Client: The target is peroxiredoxin from Acidilobales: MAGKVSIFLISPTYEKLLSAAVIAQGAVAEGMEVFIFLSFAQVAFRRGEVERFSKLGKDYEEYRDAAMKYLSQRNVSWHSMLRDAKREGKVRVVACSLVADMLGLKKEDFDPGLVDDIAGVATFLSEAASSDVILYI

The starting minibinder is: GLIIIPVNVSNPRAVRFVRLILRYFRDDGVDEEQIRRGQEQLEAAARQARRDAAADDDARGRRRFIEITLN

Co-folded model of the target and the binder:
Amino acid sequence: MAGKVSIFLISPTYEKLLSAAVIAQGAVAEGMEVFIFLSFAQVAFRRGEVERFSKLGKDYEEYRDAAMKYLSQRNVSWHSMLRDAKREGKVRVVACSLVADMLGLKKEDFDPGLVDDIAGVATFLSEAASSDVILYI
Amino acid sequence: GLIIIPVNVSNPRAVRFVRLILRYFRDDGVDEEQIRRGQEQLEAAARQARRDAAADDDARGRRRFIEITLN
């Protein structure tokens, strides 16, 4: 029986983006489809921001230099892991249209290798209704 | 923060997936007690779903959701 994981990705912080990417890889490894809906996290998916985004959540900011050094030494990044998941399985990434409008962003402002579309929250609700696992990050 | 994970425990792929991500959250420093409770909840519900499916063919096709809560 095939399955689907829906992820509502809220926080634009590196640890949340990395967690979402790791989780997406895990779902792909289980043969499941992944749907990722970007709320405010979409700011990290903009052209020119993807590779330079390094903001950690407030509770982790003191560890930023050590964490980034660790990841760099292993050639790991949130975006490389997510690109791998998209290459290896069925992973769709959709930016929330309301948030995009609020921030003045259009589809061409996003990295086309990571963001597949812009749509309203009704799209997330429809995907979630057919999902076997629903995560808010 | 609060994490709520609705899981269709009638789908074995979903159970294996959630088992893996709960280990990931444990290693990432989420409260150990909440992880342990979530793991126990997942495994108990998965066992019940398997027993129900074995006893009743109609139950095999039914989606059965639980909510795993982590703080």

Consultant: All structures and changes in binding here are predictions, not measurements.

Client: In the first trial, what's the binding outcome of the binder replacement A14L?

Consultant: A large predicted reduction. A14, in the first helix, grazes target M32, D132 and V133, while the leucine variant has no reliable bound arrangement. Those light contacts may reflect a tight space with little room beyond a methyl group.

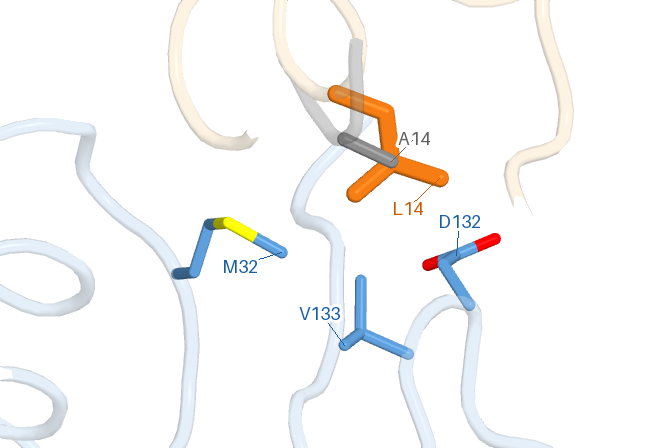
A14L beside target M32, D132 and V133, with the old side chain gray, the new one orange and target residues blue. Each close-up shows one of several predicted models, with close polar atoms joined by dashes; the description keeps to bonds found in a majority of the models.

Client: Summarise the binding consequence of R16Y.

Consultant: Greatly reduced binding is predicted. R16, on the same helix, forms a salt bridge with target E30. Tyrosine cannot supply the positive charge, which may be why the variant's placement becomes uncertain.

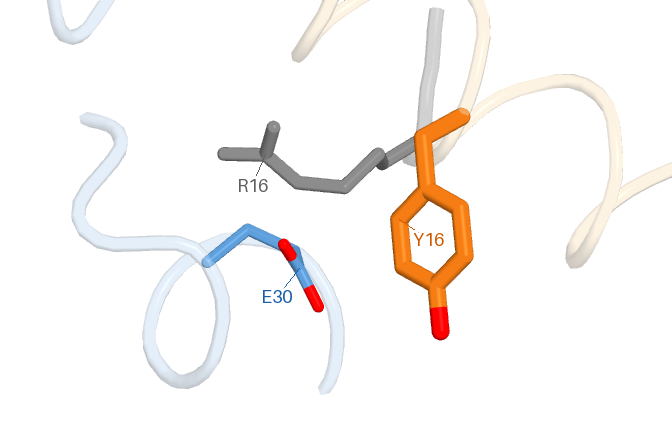
R16Y with target E30.

Client: Does F65A compromise recognition of the target?

Consultant: Yes, predicted recognition suffers badly. F65, in the binder's second strand, rests against target D132, and with alanine no dependable complex emerges. Removing the ring could cost both that contact and support for the binder's own fold.

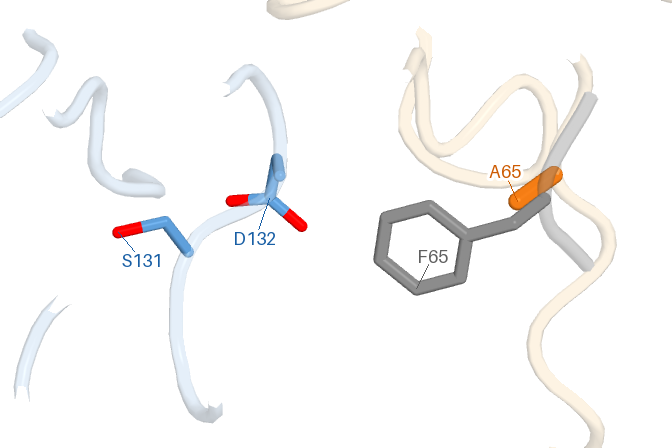
F65A near target S131 and D132.

Client: Can you tell me how binding shifts, if at all, with A14I?

Consultant: It shifts sharply downward in the prediction, leaving no convincing bound structure. Branched isoleucine, like leucine, probably crowds the spot where alanine just reaches target M32, D132 and V133.

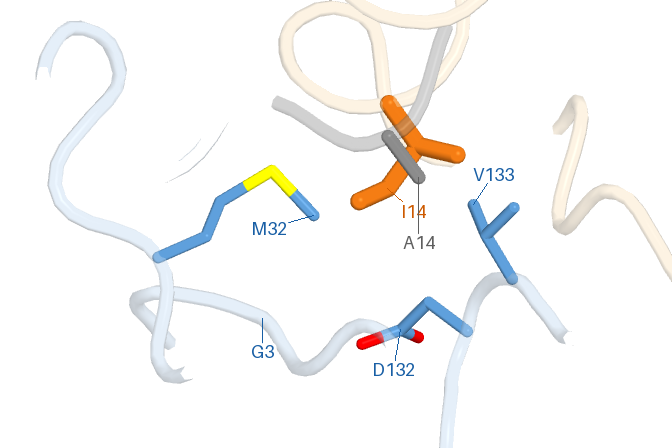
A14I among target G3, M32, D132 and V133.

Client: What's the binding outcome of Y24F?

Consultant: A predicted reduction. Y24, in the first helix, lies against target S19 and V22 and hydrogen bonds to S19. Phenylalanine keeps the ring but lacks the hydroxyl, and the docking becomes uncertain, suggesting that the polar tip matters.

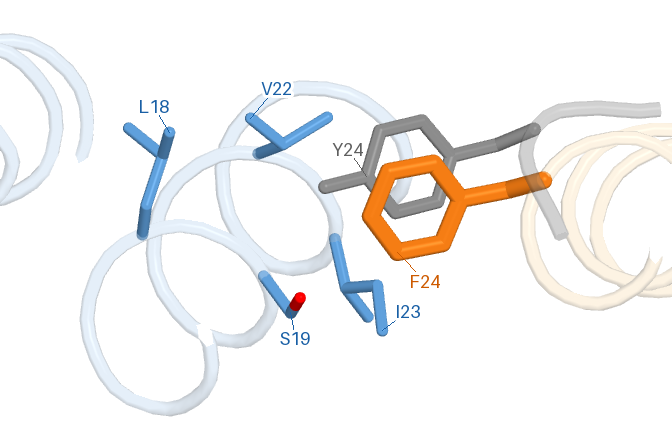
Y24F beside target L18, S19, V22 and I23.

Client: Summarise what R47Q does to binding.

Consultant: Predicted binding is essentially unaltered. Neither arginine nor glutamine keeps a lasting target contact from this position in the second helix, so the charge seems dispensable. The starting sequence remains the working design.

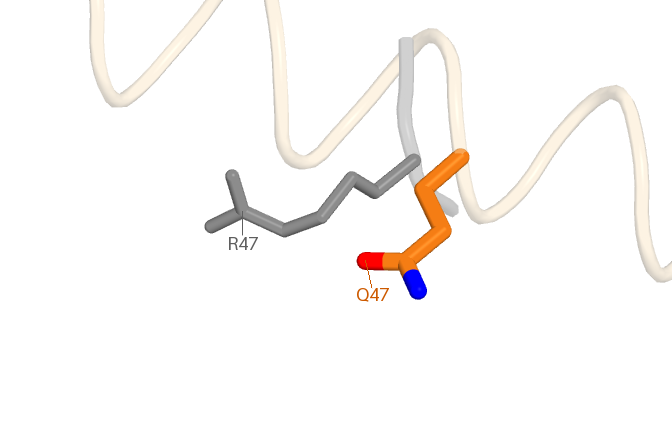
R47Q, with no target residue close enough to draw.

Client: Does N8Y compromise recognition?

Consultant: Yes, severely, according to the prediction. N8, in the first strand, pairs backbone to backbone with target D132, makes a further hydrogen bond to it and nestles against it. The tyrosine variant cannot be placed reliably, perhaps because a bulky ring disrupts that compact polar fit.

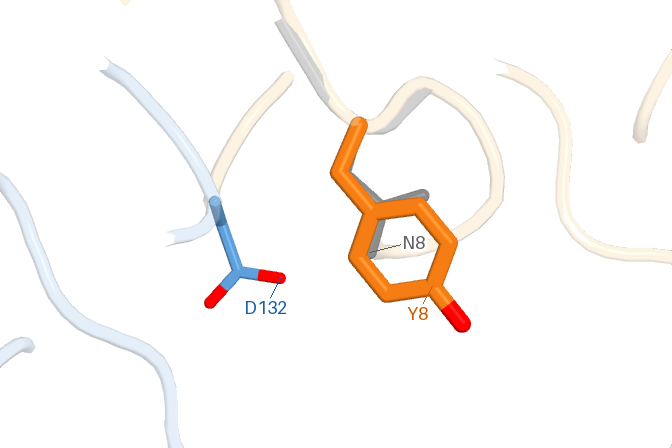
N8Y laid onto the working design's pose, beside target D132.

Client: How does binding shift, if at all, with I5M?

Consultant: It isn't expected to shift appreciably. I5, in the first strand, touches target L135, and methionine reaches both L135 and V133. Either hydrophobic side chain appears adequate, but the wider reach brings no clear benefit, so I5 stays.

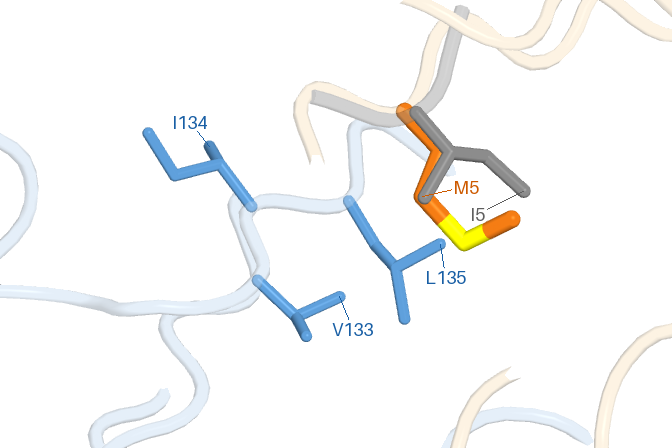
I5M alongside target V133, I134 and L135.

Client: What's the outcome for binding with A14R?

Consultant: A large computed reduction. Alanine's light contact with target M32, D132 and V133 gives way to an unresolved binding mode. Arginine could in principle pair with that aspartate, but its size probably outweighs any attraction.

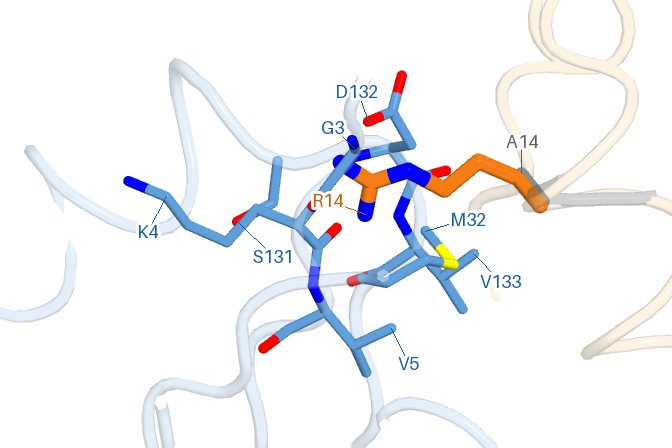
A14R laid onto the working design's pose, with nearby target residues including M32, D132 and V133.

Client: Summarise the consequence of N11H for binding.

Consultant: Reduced binding is expected. From a binder loop, N11 hydrogen bonds to target D132 and the backbone of target A2. With histidine the complex is uncertain; its ring may be unable to reproduce the amide's bridging geometry.

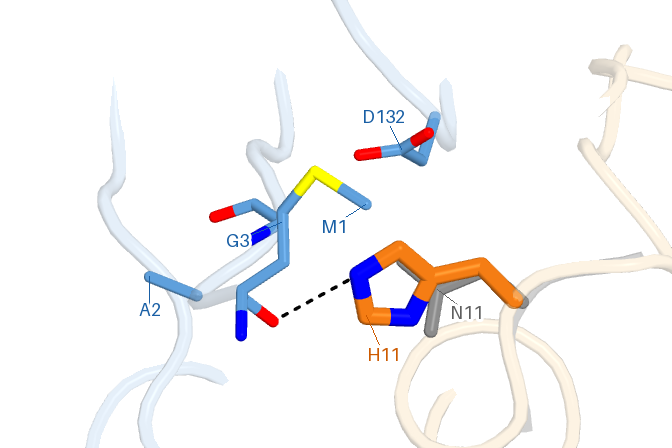
N11H near target M1, A2, G3 and D132.

Client: Does R13N compromise recognition of the target?

Consultant: Yes, modelled recognition weakens. R13, in the first helix, hydrogen bonds to the backbones of target M1 and E30 and leans on target M32. Asparagine is probably too short to span those partners, and no trustworthy placement results.

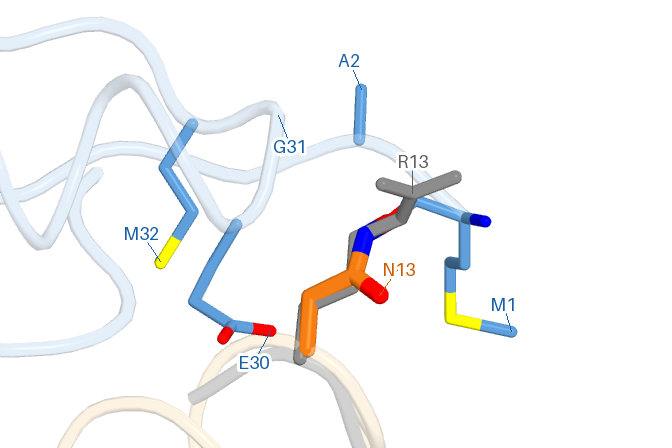
R13N with target M1, A2, E30, G31 and M32.

Client: Could you tell me whether binding shifts with F17L?

Consultant: It shifts strongly upward in the prediction. F17, in the first helix, sits in a hydrophobic patch formed by target V5, I23, G26, A27, M32, V133 and L135. Leucine keeps only V5, G26, A27 and M32 from that patch. Meanwhile, binder R13 and R16 settle against target E30, and binder N11 loses its hydrogen bond to target D132. The smaller side chain may let the helix seat more comfortably. F17L enters the working design.

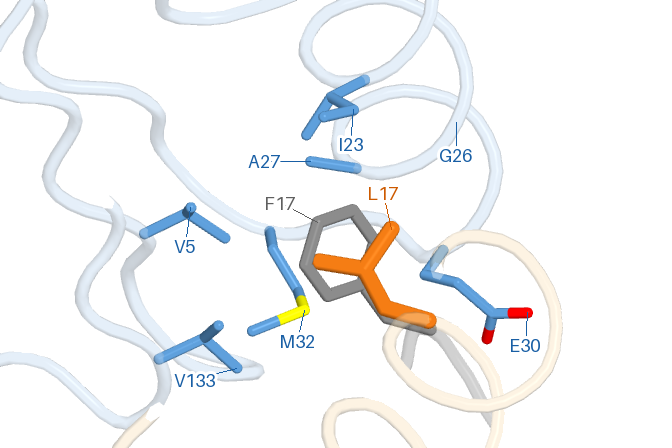
F17L amid target V5, I23, G26, A27, E30, M32 and V133.

Client: What's the binding outcome of following that with L17A?

Consultant: A large predicted reduction. Leucine covers target V5, G26, A27 and M32, whereas alanine yields no well-defined complex. A methyl group probably leaves the patch underfilled, just as phenylalanine may overfill it. L17 stays.

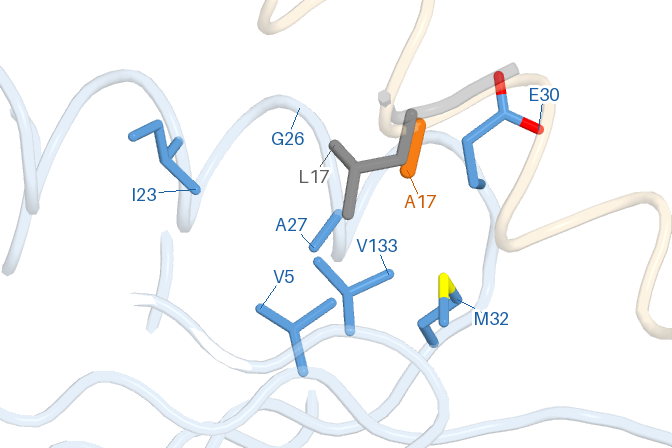
L17A amid target V5, I23, G26, A27, E30, M32 and V133.

Client: Summarise the binding consequence of D28L.

Consultant: Greatly enhanced binding is predicted. D28, in the first helix, has no persistent target partner. Leucine brushes target S19, Y63, A66 and A67, and binder N11 regains its hydrogen bond to target D132. Such light contacts hardly explain so large a gain; removing a charge near nonpolar surface or stabilising the helix may contribute. D28L is carried forward.

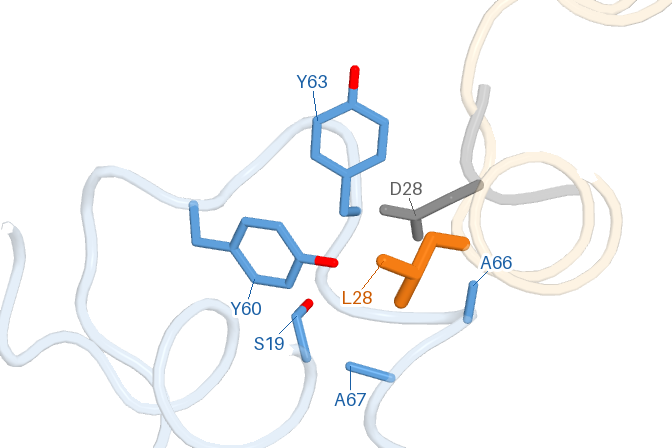
D28L near target S19, Y60, Y63, A66 and A67.

Client: Does A14I compromise recognition in this working design?

Consultant: Yes, predicted recognition is far poorer. This time there is a defined complex, with isoleucine pressing on target M32, D132 and V133, which alanine only skims. The binder's first strand rearranges: I5 replaces P6 as the backbone partner of target I134, I4 replaces I5 against target L135, and I3 pairs with target Y136. The added bulk seems to push the strand out of register, so A14 stays.

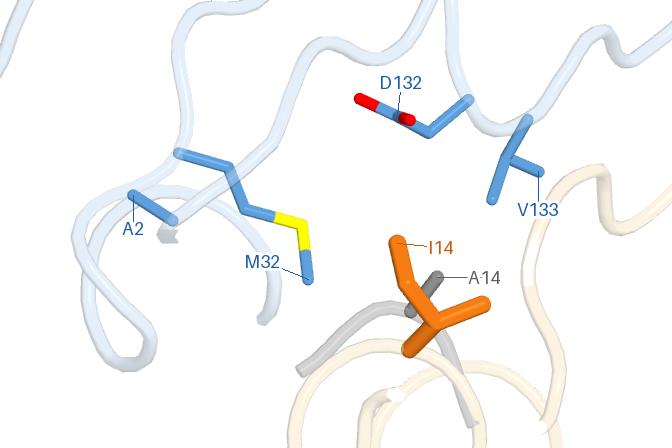
A14I beside target A2, M32, D132 and V133.

Client: How does binding shift, if at all, with P6Q?

Consultant: It is predicted to shift upward. Glutamine preserves proline's packing and backbone hydrogen bond with target I134. Along the same strand, binder I4 gains backbone pairing and packing with target Y136, and binder I3 meets target I137. Binder V7, R13 and L17 lose contact with target V133, M32 and V5, respectively. Proline restricts the backbone and lacks an amide hydrogen, so replacing it plausibly lets the strands pair further. P6Q joins the working design.

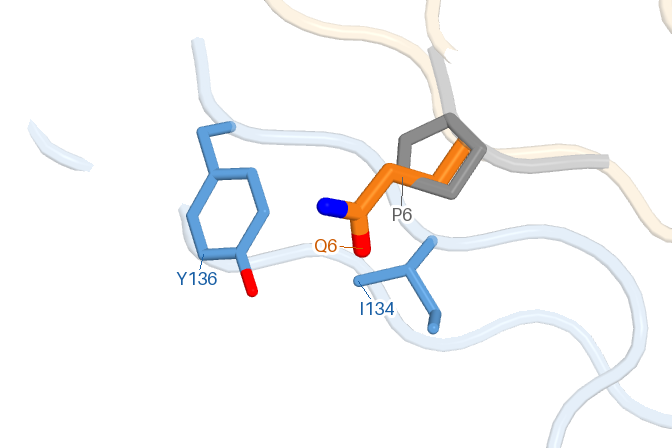
P6Q alongside target I134 and Y136.

Client: What's the binding outcome of R16H?

Consultant: No meaningful predicted shift. Histidine stays against target E30, exchanging the salt bridge for a hydrogen bond, while binder F25 moves from target S19 to I23. A well-placed polar partner may suffice here, although tyrosine fares poorly in the starting design. R16 is retained.

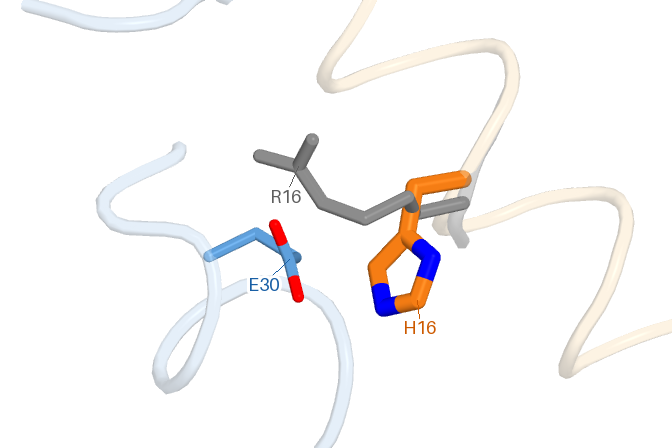
R16H with target E30.

Client: Summarise how R13K affects binding.

Consultant: Computed binding is about the same. Lysine keeps the packing and backbone hydrogen bond with target E30, loses the salt bridge and contact with target A2, and engages target M1 and M32. Binder N11 loses its bond to target A2, while the backbone of binder L28 gains one to target Y60. Unlike asparagine, lysine is long and positive, which may explain the even trade. R13 stays.

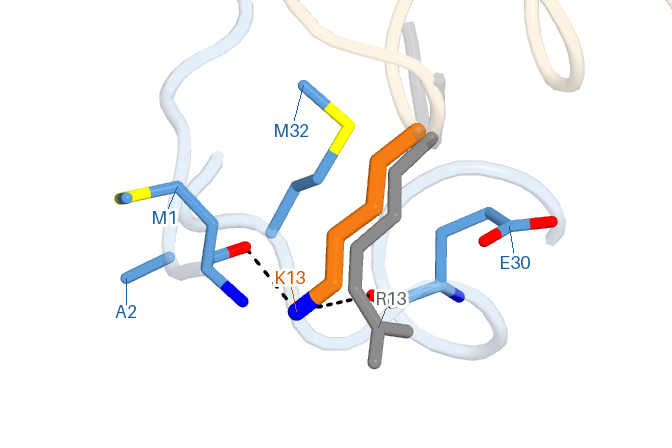
R13K among target M1, A2, E30 and M32.

Client: Which design is best overall?

Consultant: The one carrying F17L, D28L and P6Q, which has a confidently modelled interface and is predicted to bind far better than the start: GLIIIQVNVSNPRAVRLVRLILRYFRDLGVDEEQIRRGQEQLEAAARQARRDAAADDDARGRRRFIEITLN

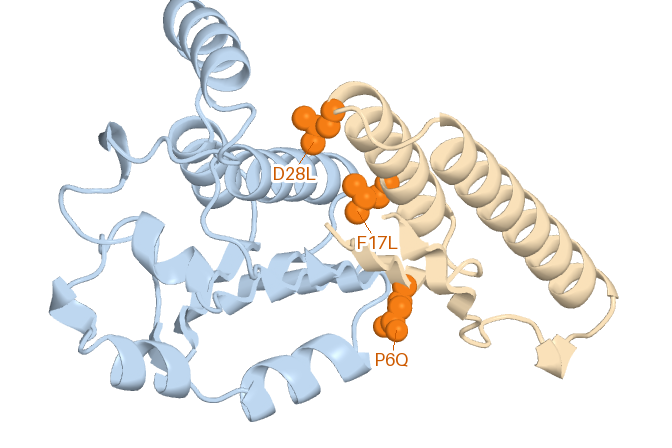
The whole final complex, with the target pale blue, the binder pale orange and the side chains of P6Q, F17L and D28L as orange spheres.

Client: What does this target want from a binder?

Consultant: The predictions favor a strand that pairs with the target's backbone at D132, I134 and Y136, using binder positions 8, 6 and 4. Glutamine suits position 6 better than proline, and either isoleucine or methionine at 5 covers target L135. Around target D132, they favor the binder's compact amides N8 and N11 and the ring of F65.

On the binder's first helix, they favor a long positive side chain at 13 and arginine or histidine at 16, both facing target E30. Position 14 does best with little alanine, 17 with medium-sized leucine, 24 with tyrosine's hydroxyl toward target S19, and 28 with leucine over aspartate, though it lies at the fringe. Binder V18 and I21 add hydrophobic contact, and binder R63 bonds to the target's backbone, but no trial tests them.

The changes to avoid, on these predictions, are added bulk at 14, tyrosine at 8 or 16, histidine at 11, asparagine at 13, phenylalanine at 24, and trimming 17 or 65 to alanine. How well a side chain fits appears to matter more than how much of the target it touches.